# An antibody Fv against a DUF4304 protein

The binder covers a patch of strands, an adjoining helix and nearby loops on a DUF4304 domain-containing protein from Streptosporangiaceae. This surface mixes arginines and a lysine with hydrophobic side chains.

Target: MGDDDFGHLKRLVSELGSMGLHARLVRNQSGRPYVRVINPKATSLSEHVMCRSEDYYWWSWGEPMHTTQDPAGAATKVARVLAAVGE

Starting Fv: VH: QVQLVQSGAEVKKPGSSVKVSCKASGGTFSDFVIGWVRQAPGQGLEWVGSVYPIDGTTNYARKFQGRVTITADKSSNIAYMELTSLRFEDTAVYYCAREYQKEDGNVIEESEGSYDVWGQGTTVTVSS VL: QSALTQPPSASGSPGQSVTISCTGTYNDVGDYNYVSWYQQHAGKVPKLMIFETSKRPSGVPDRFSGSKSGNTASLTVSGLQAEDEADYYCSSYEGFGGYQVFGGGTKLTVL

Predicted complex (target, then binder):
């Protein structure tokens, strides 16, 4: 709850967990946190999501993904990428 | 209380291979990163590598690239470290260790590289 | 050699405070914003004393404290006791590749 980026990622982890995905909030040793999310039904399908001092969640490959004001919508995008919905 | 129990001591010849096991008891470890750390006699701690049993992702210290393979069987709660082309300087105690996690509400936080549960160690002696 | 430099030894009398330093050699990739500290008694397995630079796991007495300034982390042991005699290792990741590194270790002697 302290910093903006950490709080945004924590909310995303909560939404991903409610969808049945394996999600962890990881504190990197450089102090920059990220979310590691894995489809538990297909563990080769995983992603890292980051948040910078802006209003967006970011894919690990460097593209903006979704507004941090809508963590549920962000979680839906992650689930779609991991082929977790409808499978 | 999770405990990590490692396989017994090994005596190996130079050029051979060794495979050390690490089993979690009193809980699961499939959700935790498992690290491997060695200590040569009278020397300090040296990181070898790690595995995340959920997806099998590994990281190896550069020194061991090409000689080490770390795997996990999440259904049995066993992780393995295999070191090939053994040399005399590979004589060491090999530890497995579990990365720290903390629950904060319904969120689980990981602290990368912080090992809070350690196996008892496996002595590997490389001798001709 | 280790990318994290520790003094090879430190000493203090019972009741005193001792500080062990751990210095990174690469500021650009090795700021080591988070540092862990491990205690190892002779013949025993390592024990995590400090993680995330200054946090203590449950069961670690508050006379063990960690801090960081610039590229140097410090472990301070206050109210020194005989059982604090052990080897102490710092650890951090390098900035690339996810490689963990350990310092060379410090043998703490209680006089």
């Amino acid at each position: 709850m302290g910093d903006d980026d950490f709080g945004h990622l924590k909310r995303l982890v909560s939404e991903l967990g409610s969808m049945g995905l394996h999600a962890r909030l990881v504190r990197n040793q450089s102090g920059r946190p990220y979310v590691r999310v894995i489809n538990p039904k297909a563990t080769s399908l995983s992603e890292h999501v980051m948040c910078r001092s802006e209003d967006y969640y970011w894919w690990s490959w460097g593209e903006p993904m979704h507004t941090t004001q809508d963590p549920a919508g962000a979680a839906t995008k992650v689930a779609r990428v991991l082929a977790a919905v409808g499978e | 209380q999770v405990q990590l129990v490692q396989s017994g001591a090994e005596v190996k010849k130079p050029g051979s291979s060794v495979k050390v096991s690490c089993k979690a008891s009193g809980g699961t470890f499939s959700d935790f990163v498992i690290g491997w750390v060695r200590q040569a006699p009278g020397q300090g701690l040296e990181w070898v590598g790690s595995v995340y049993p959920i997806d099998g992702t590994t990281n190896y210290a550069r020194k061991f690239q090409g000689r080490v393979t770390i795997t996990a069987d999440k259904s049995s709660n066993i992780a393995y470290m295999e070191l090939t082309s053994l040399r005399f300087e590979d004589t060491a105690v090999y530890y497995c260790a579990r990365e720290y996690q903390k629950e904060d509400g319904n969120v689980i936080e990981e602290s990368e590289g912080s090992y809070d549960v350690w196996g008892q160690g496996t002595t590997v002696t490389v001798s001709s | 050699q280790s990318a994290l430099t520790q003094p090879p030894s430190a000493s203090g009398s019972p009741g005193q405070s001792v500080t062990i330093s751990c210095t990174g050699t690469y500021n650009d990739v090795g700021d080591y914003n988070y540092v862990s500290w491990y205690q190892q008694h002779a013949g025993k397995v390592p024990k995590l004393m400090i993680f995330e630079t200054s946090k203590r796991p449950s069961g670690v007495p508050d006379r063990f404290s960690g801090s960081k300034s610039g590229n140097t982390a410090s472990l301070t042991v206050s109210g020194l006791q005989a059982e604090d005699e052990a080897d102490y290792y710092c650890s951090s990741y390098e900035g690339f590749g996810g490689y963990q590194v350990f310092g060379g270790g410090t043998k703490l002697t209680v006089l």

HC and LC mark the binder's heavy and light chains, each numbered sequentially. CDR-H3 pairs backbone to backbone with target L25 and R27, flanked by other loops of both chains. Each mutant is built on, and compared with, the best design so far, called the template. All structures and outcomes here come from computation, not from experiment.

## HC D31→G / HC Y100→N

Problem: What do smaller side chains in CDR-H1 and CDR-H3 do?

Solution: The mutant is predicted to bind far worse. It has no reliable pose. Glycine cannot reproduce HC D31's salt bridge to target R24 or its packing against target H22. HC Y100 has no consistent target contact but might support its loop.

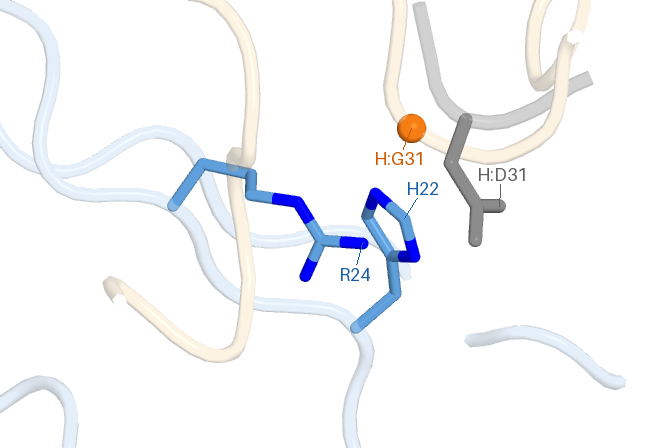
HC D31→G overlaid on the template's pose, with the old side chain gray, the new residue orange, and target H22 and R24 blue. These views use one predicted model apiece and draw its polar contacts as dashes; the text follows the consensus of the predictions, so the two can differ.

## LC Y34→L / LC Y93→S

Problem: What follows from replacing these CDR-L1 and CDR-L3 tyrosines?

Solution: Predicted binding is greatly improved, and this becomes the template. LC L34 keeps the backbone hydrogen bond to target Q29 and packs against target R27 and G31 instead of Q29 and G31. LC S93, like the tyrosine, touches target Q29. Smaller residues may fit this target loop better, although HC packing on target H22 and I38 decreases.

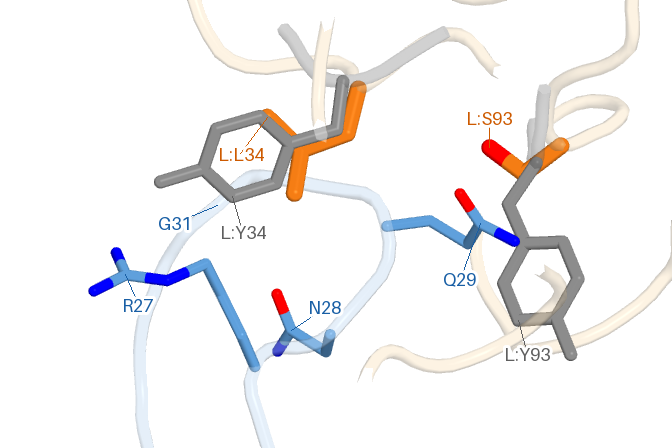
LC Y34→L / LC Y93→S beside target R27, N28, Q29 and G31.

## HC D55→R / HC E109→M

Problem: How does exchanging acids in CDR-H2 and CDR-H3 affect binding?

Solution: The pair is predicted to diminish binding sharply. In the template, HC D55 rests against target T43, and HC E109 against target F6 and L25. The mutant cannot be placed confidently; its more positive charge may suit this basic surface poorly.

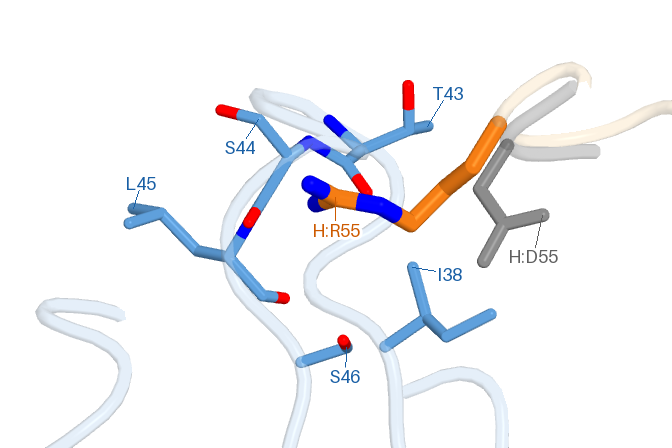
HC D55→R overlaid on the template's pose near target I38 and T43.

## HC K102→V / LC L34→R

Problem: What if CDR-H3 swaps out a positive charge and CDR-L1 takes one on?

Solution: A much weaker binder is expected, with no dependable pose. HC K102 has no stable target contact, whereas LC L34 lies against target R27, which an arginine could repel.

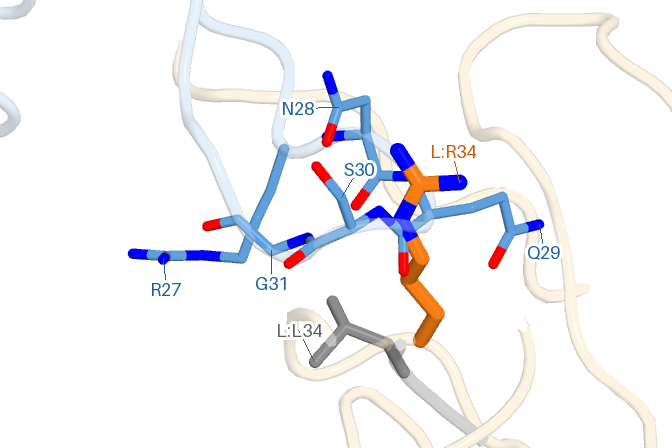
LC L34→R overlaid on the template's pose near target R27, Q29 and G31.

## LC Y32→N / LC F96→Y

Problem: How do more polar residues in CDR-L1 and CDR-L3 fare?

Solution: This mutant outperforms the template in silico and replaces it. Before and after, LC position 32 only grazes target Q29 and S30, and LC position 96 makes no lasting contact. The contacts do not explain the gain.

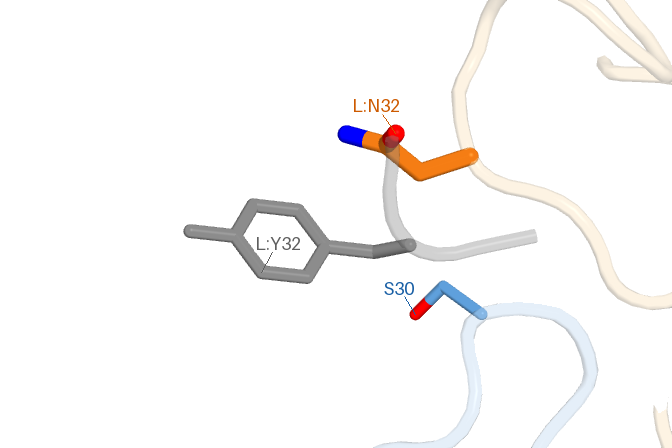
LC Y32→N near target S30.

## HC D31→Q / LC K55→F

Problem: What comes of neutralizing charges in CDR-H1 and CDR-L2?

Solution: Predicted binding is greatly reduced, and the pose is uncertain. Phenylalanine removes a like charge near target R27, which might be expected to help. Glutamine, however, cannot keep the salt bridge to target R24, plausibly the costlier change.

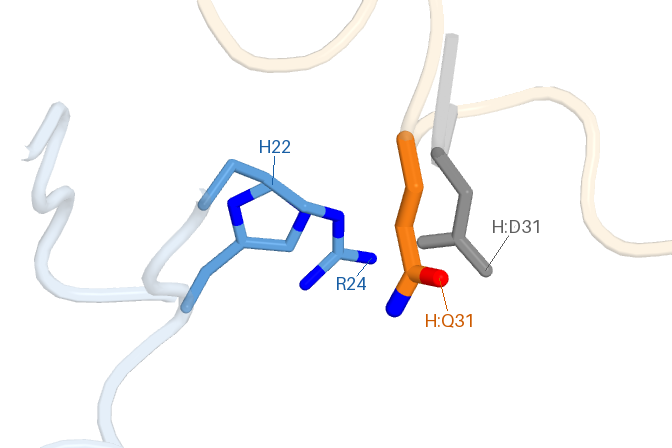
HC D31→Q overlaid on the template's pose beside target H22 and R24.

## HC Q101→E / HC E110→Y

Problem: What happens when a CDR-H3 glutamate is relocated and tyrosine fills its place?

Solution: The mutant underperforms badly in silico. No convincing pose emerges. HC E110 forms salt bridges with target R24 and R36, which tyrosine cannot do. HC Q101 only brushes target R24, so an acid there is probably poorly placed to compensate.

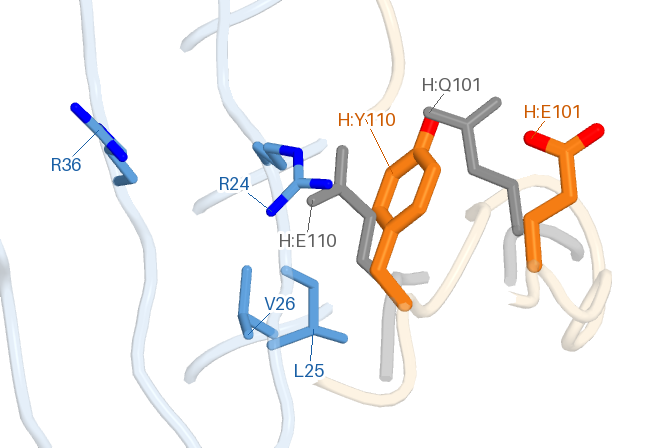
HC Q101→E / HC E110→Y with target R24, L25, V26 and R36.

## HC D31→W / HC E110→V

Problem: How do hydrophobic residues compare with these CDR-H1 and CDR-H3 acids?

Solution: They are predicted to diminish binding greatly. HC W31 packs against and hydrogen-bonds to target H22 but gives up the salt bridge to R24. HC V110 still touches target R24 and V26, yet loses its salt bridges and its backbone bond to target R27. A new bridge from HC D55 to target R36 apparently cannot make up the difference.

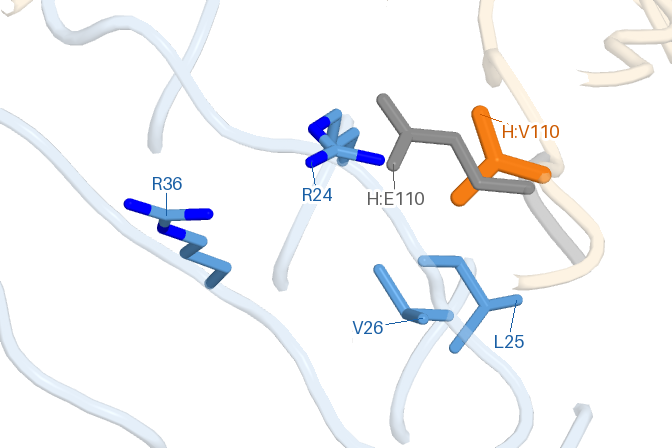
HC E110→V with target R24, L25, V26 and R36.

## HC V107→Q / HC E109→Y

Problem: What do larger residues do where CDR-H3 meets the target helix?

Solution: This is expected to be a far weaker binder. HC V107 packs against target K10, V13 and S14; glutamine keeps the V13 contact and hydrogen-bonds to the K10 backbone. HC Y109 retains packing on target F6 and L25 and adds a hydrogen bond to R27. However, HC D104 and N106 lose contacts with the helix, suggesting that added bulk displaces the loop.

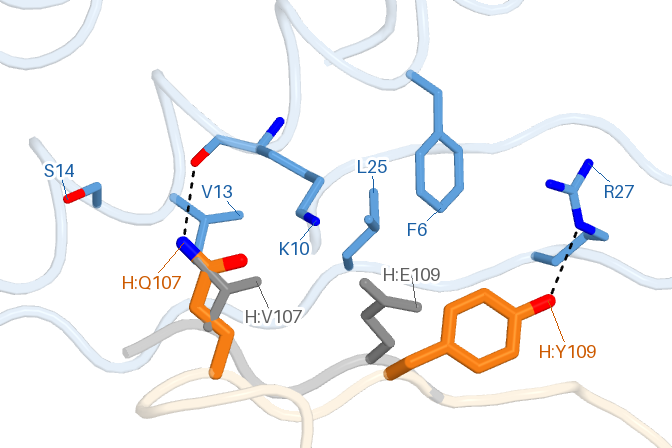
HC V107→Q / HC E109→Y with target F6, K10, V13, S14, L25 and R27.

## HC E112→Y / LC N33→Y

Problem: What is the effect of new tyrosines in CDR-H3 and CDR-L1?

Solution: The mutant is predicted to bind worse. HC Y112 keeps the backbone bond to target R27, but shifts its packing from target V26 toward Q29 and drops the hydrogen bond to target Y34. That loss may outweigh the closer contacts of LC Y33 with target Q29 and S30, which asparagine only skims.

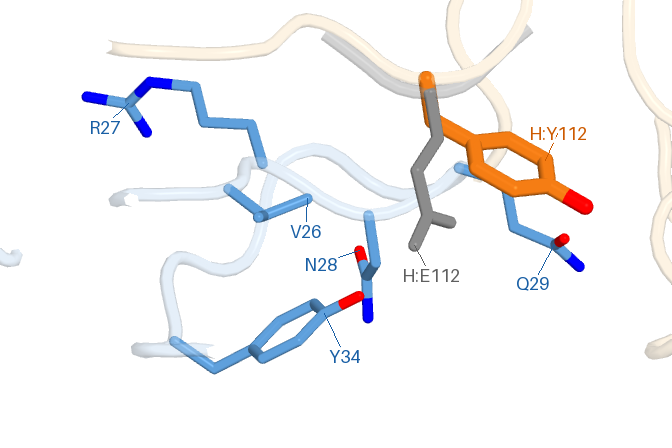
HC E112→Y with target V26, R27, N28, Q29 and Y34.

## HC E112→D / LC N32→D

Problem: How does aspartate fare at these CDR-H3 and CDR-L1 positions?

Solution: Predicted binding is sharply reduced, with no trustworthy pose. HC D112 keeps the charge but may be too short to reach target Y34 or cover V26. LC N32 lies at the fringe, by target Q29 and S30, though a charge there could also contribute.

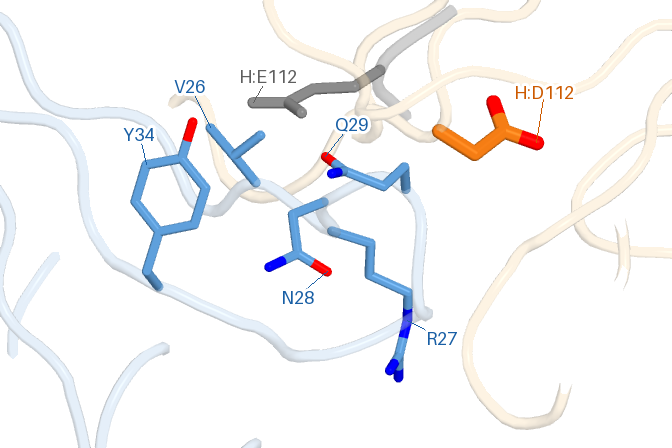
HC E112→D overlaid on the template's pose near target V26, N28 and Y34.

## HC E99→M / LC G30→R

Problem: What do methionine in CDR-H3 and arginine in CDR-L1 bring?

Solution: Together they are predicted to boost binding, and the mutant becomes the template. Neither position steadily touches the target, before or after. HC Y52 gains a hydrogen bond to target H22, so the effect may be indirect, perhaps through loop shape.

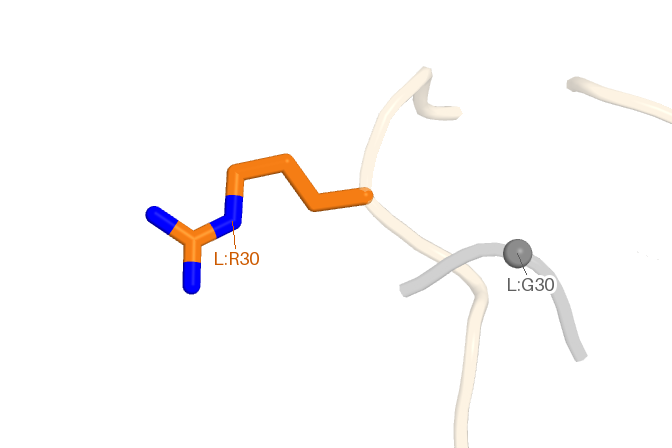
LC G30→R, with the earlier binder overlaid on the mutant's pose and no target residue close enough to draw.

## HC N106→G / LC K55→N

Problem: What results from shortening these CDR-H3 and CDR-L2 side chains?

Solution: Predicted binding is essentially unchanged, so the template stays. Glycine loses the hydrogen bond to target S14, asparagine removes a like charge near target R27, and HC D104 gains a backbone hydrogen bond with target K10. These effects may cancel, or each may be small.

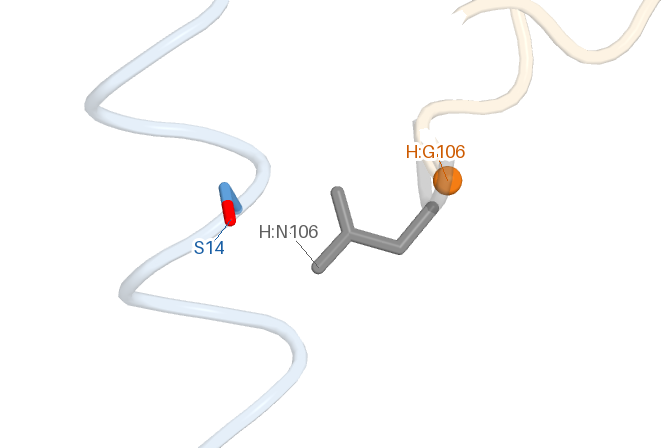
HC N106→G beside target S14.

## HC V107→F / LC S93→Q

Problem: How does added size in CDR-H3 and CDR-L3 play out?

Solution: In silico, the mutant underperforms by a wide margin. HC F107 keeps valine's helix contacts but misses target L25, while LC Q93 adds a backbone hydrogen bond with target Q29. HC D104 and N106 again lose helix contacts, and HC Y52 loses its bond to target H22. Crowding at the helix is a plausible cause.

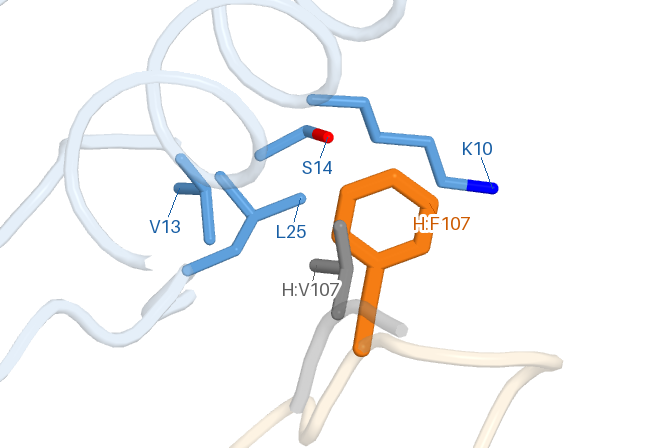
HC V107→F with target K10, V13, S14 and L25.

## HC E110→Q / LC E52→T

Problem: What if neutral polar residues replace these CDR-H3 and CDR-L2 glutamates?

Solution: The mutant is predicted to bind much worse, and its pose is unresolved. Glutamine preserves the shape of HC E110 but cannot form salt bridges with target R24 and R36; threonine likewise forfeits the bridge from LC E52 to target R27. Lost charge pairing is the likely explanation.

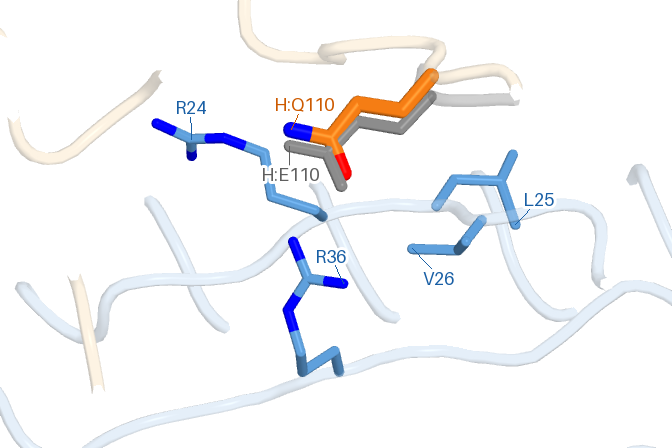
HC E110→Q overlaid on the template's pose near target R24, L25, V26 and R36.

## The resulting design

The best design carries HC E99→M / LC G30→R / LC Y32→N / LC Y34→L / LC Y93→S / LC F96→Y, and is expected to be a far stronger binder than the starting Fv.

Final Fv: VH: QVQLVQSGAEVKKPGSSVKVSCKASGGTFSDFVIGWVRQAPGQGLEWVGSVYPIDGTTNYARKFQGRVTITADKSSNIAYMELTSLRFEDTAVYYCARMYQKEDGNVIEESEGSYDVWGQGTTVTVSS VL: QSALTQPPSASGSPGQSVTISCTGTYNDVRDNNLVSWYQQHAGKVPKLMIFETSKRPSGVPDRFSGSKSGNTASLTVSGLQAEDEADYYCSSSEGYGGYQVFGGGTKLTVL

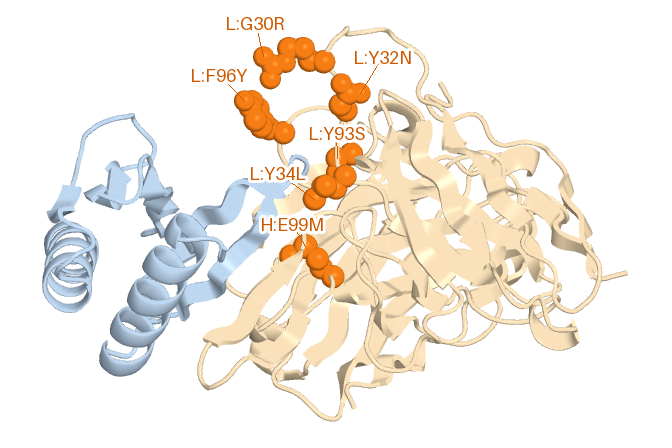
The whole final complex, with the target pale blue, the binder pale orange and substituted side chains as orange spheres.

## What this target wants

Because substitutions come in pairs, preferences at single positions are inferences. The predictions favor a CDR-H3 whose backbone, at HC I108, E110 and E112, pairs with target L25 and R27. They also favor acids facing the target's arginines: HC E110 for R24 and R36, HC D31 for R24, and LC E52 for R27.

Size appears to matter too. The favored designs keep compact HC V107 against the helix, HC E109 over target F6 and L25, and HC E112 long enough to reach target Y34. Around target Q29, they have LC L34 and S93 in place of tyrosines. HC N106 and LC K55 tolerate a joint change, and positions outside the interface can help.

The predictions argue against neutralizing the salt-bridging acids, adding positive charge beside target R27, enlarging HC V107, or making HC E112 shorter or aromatic.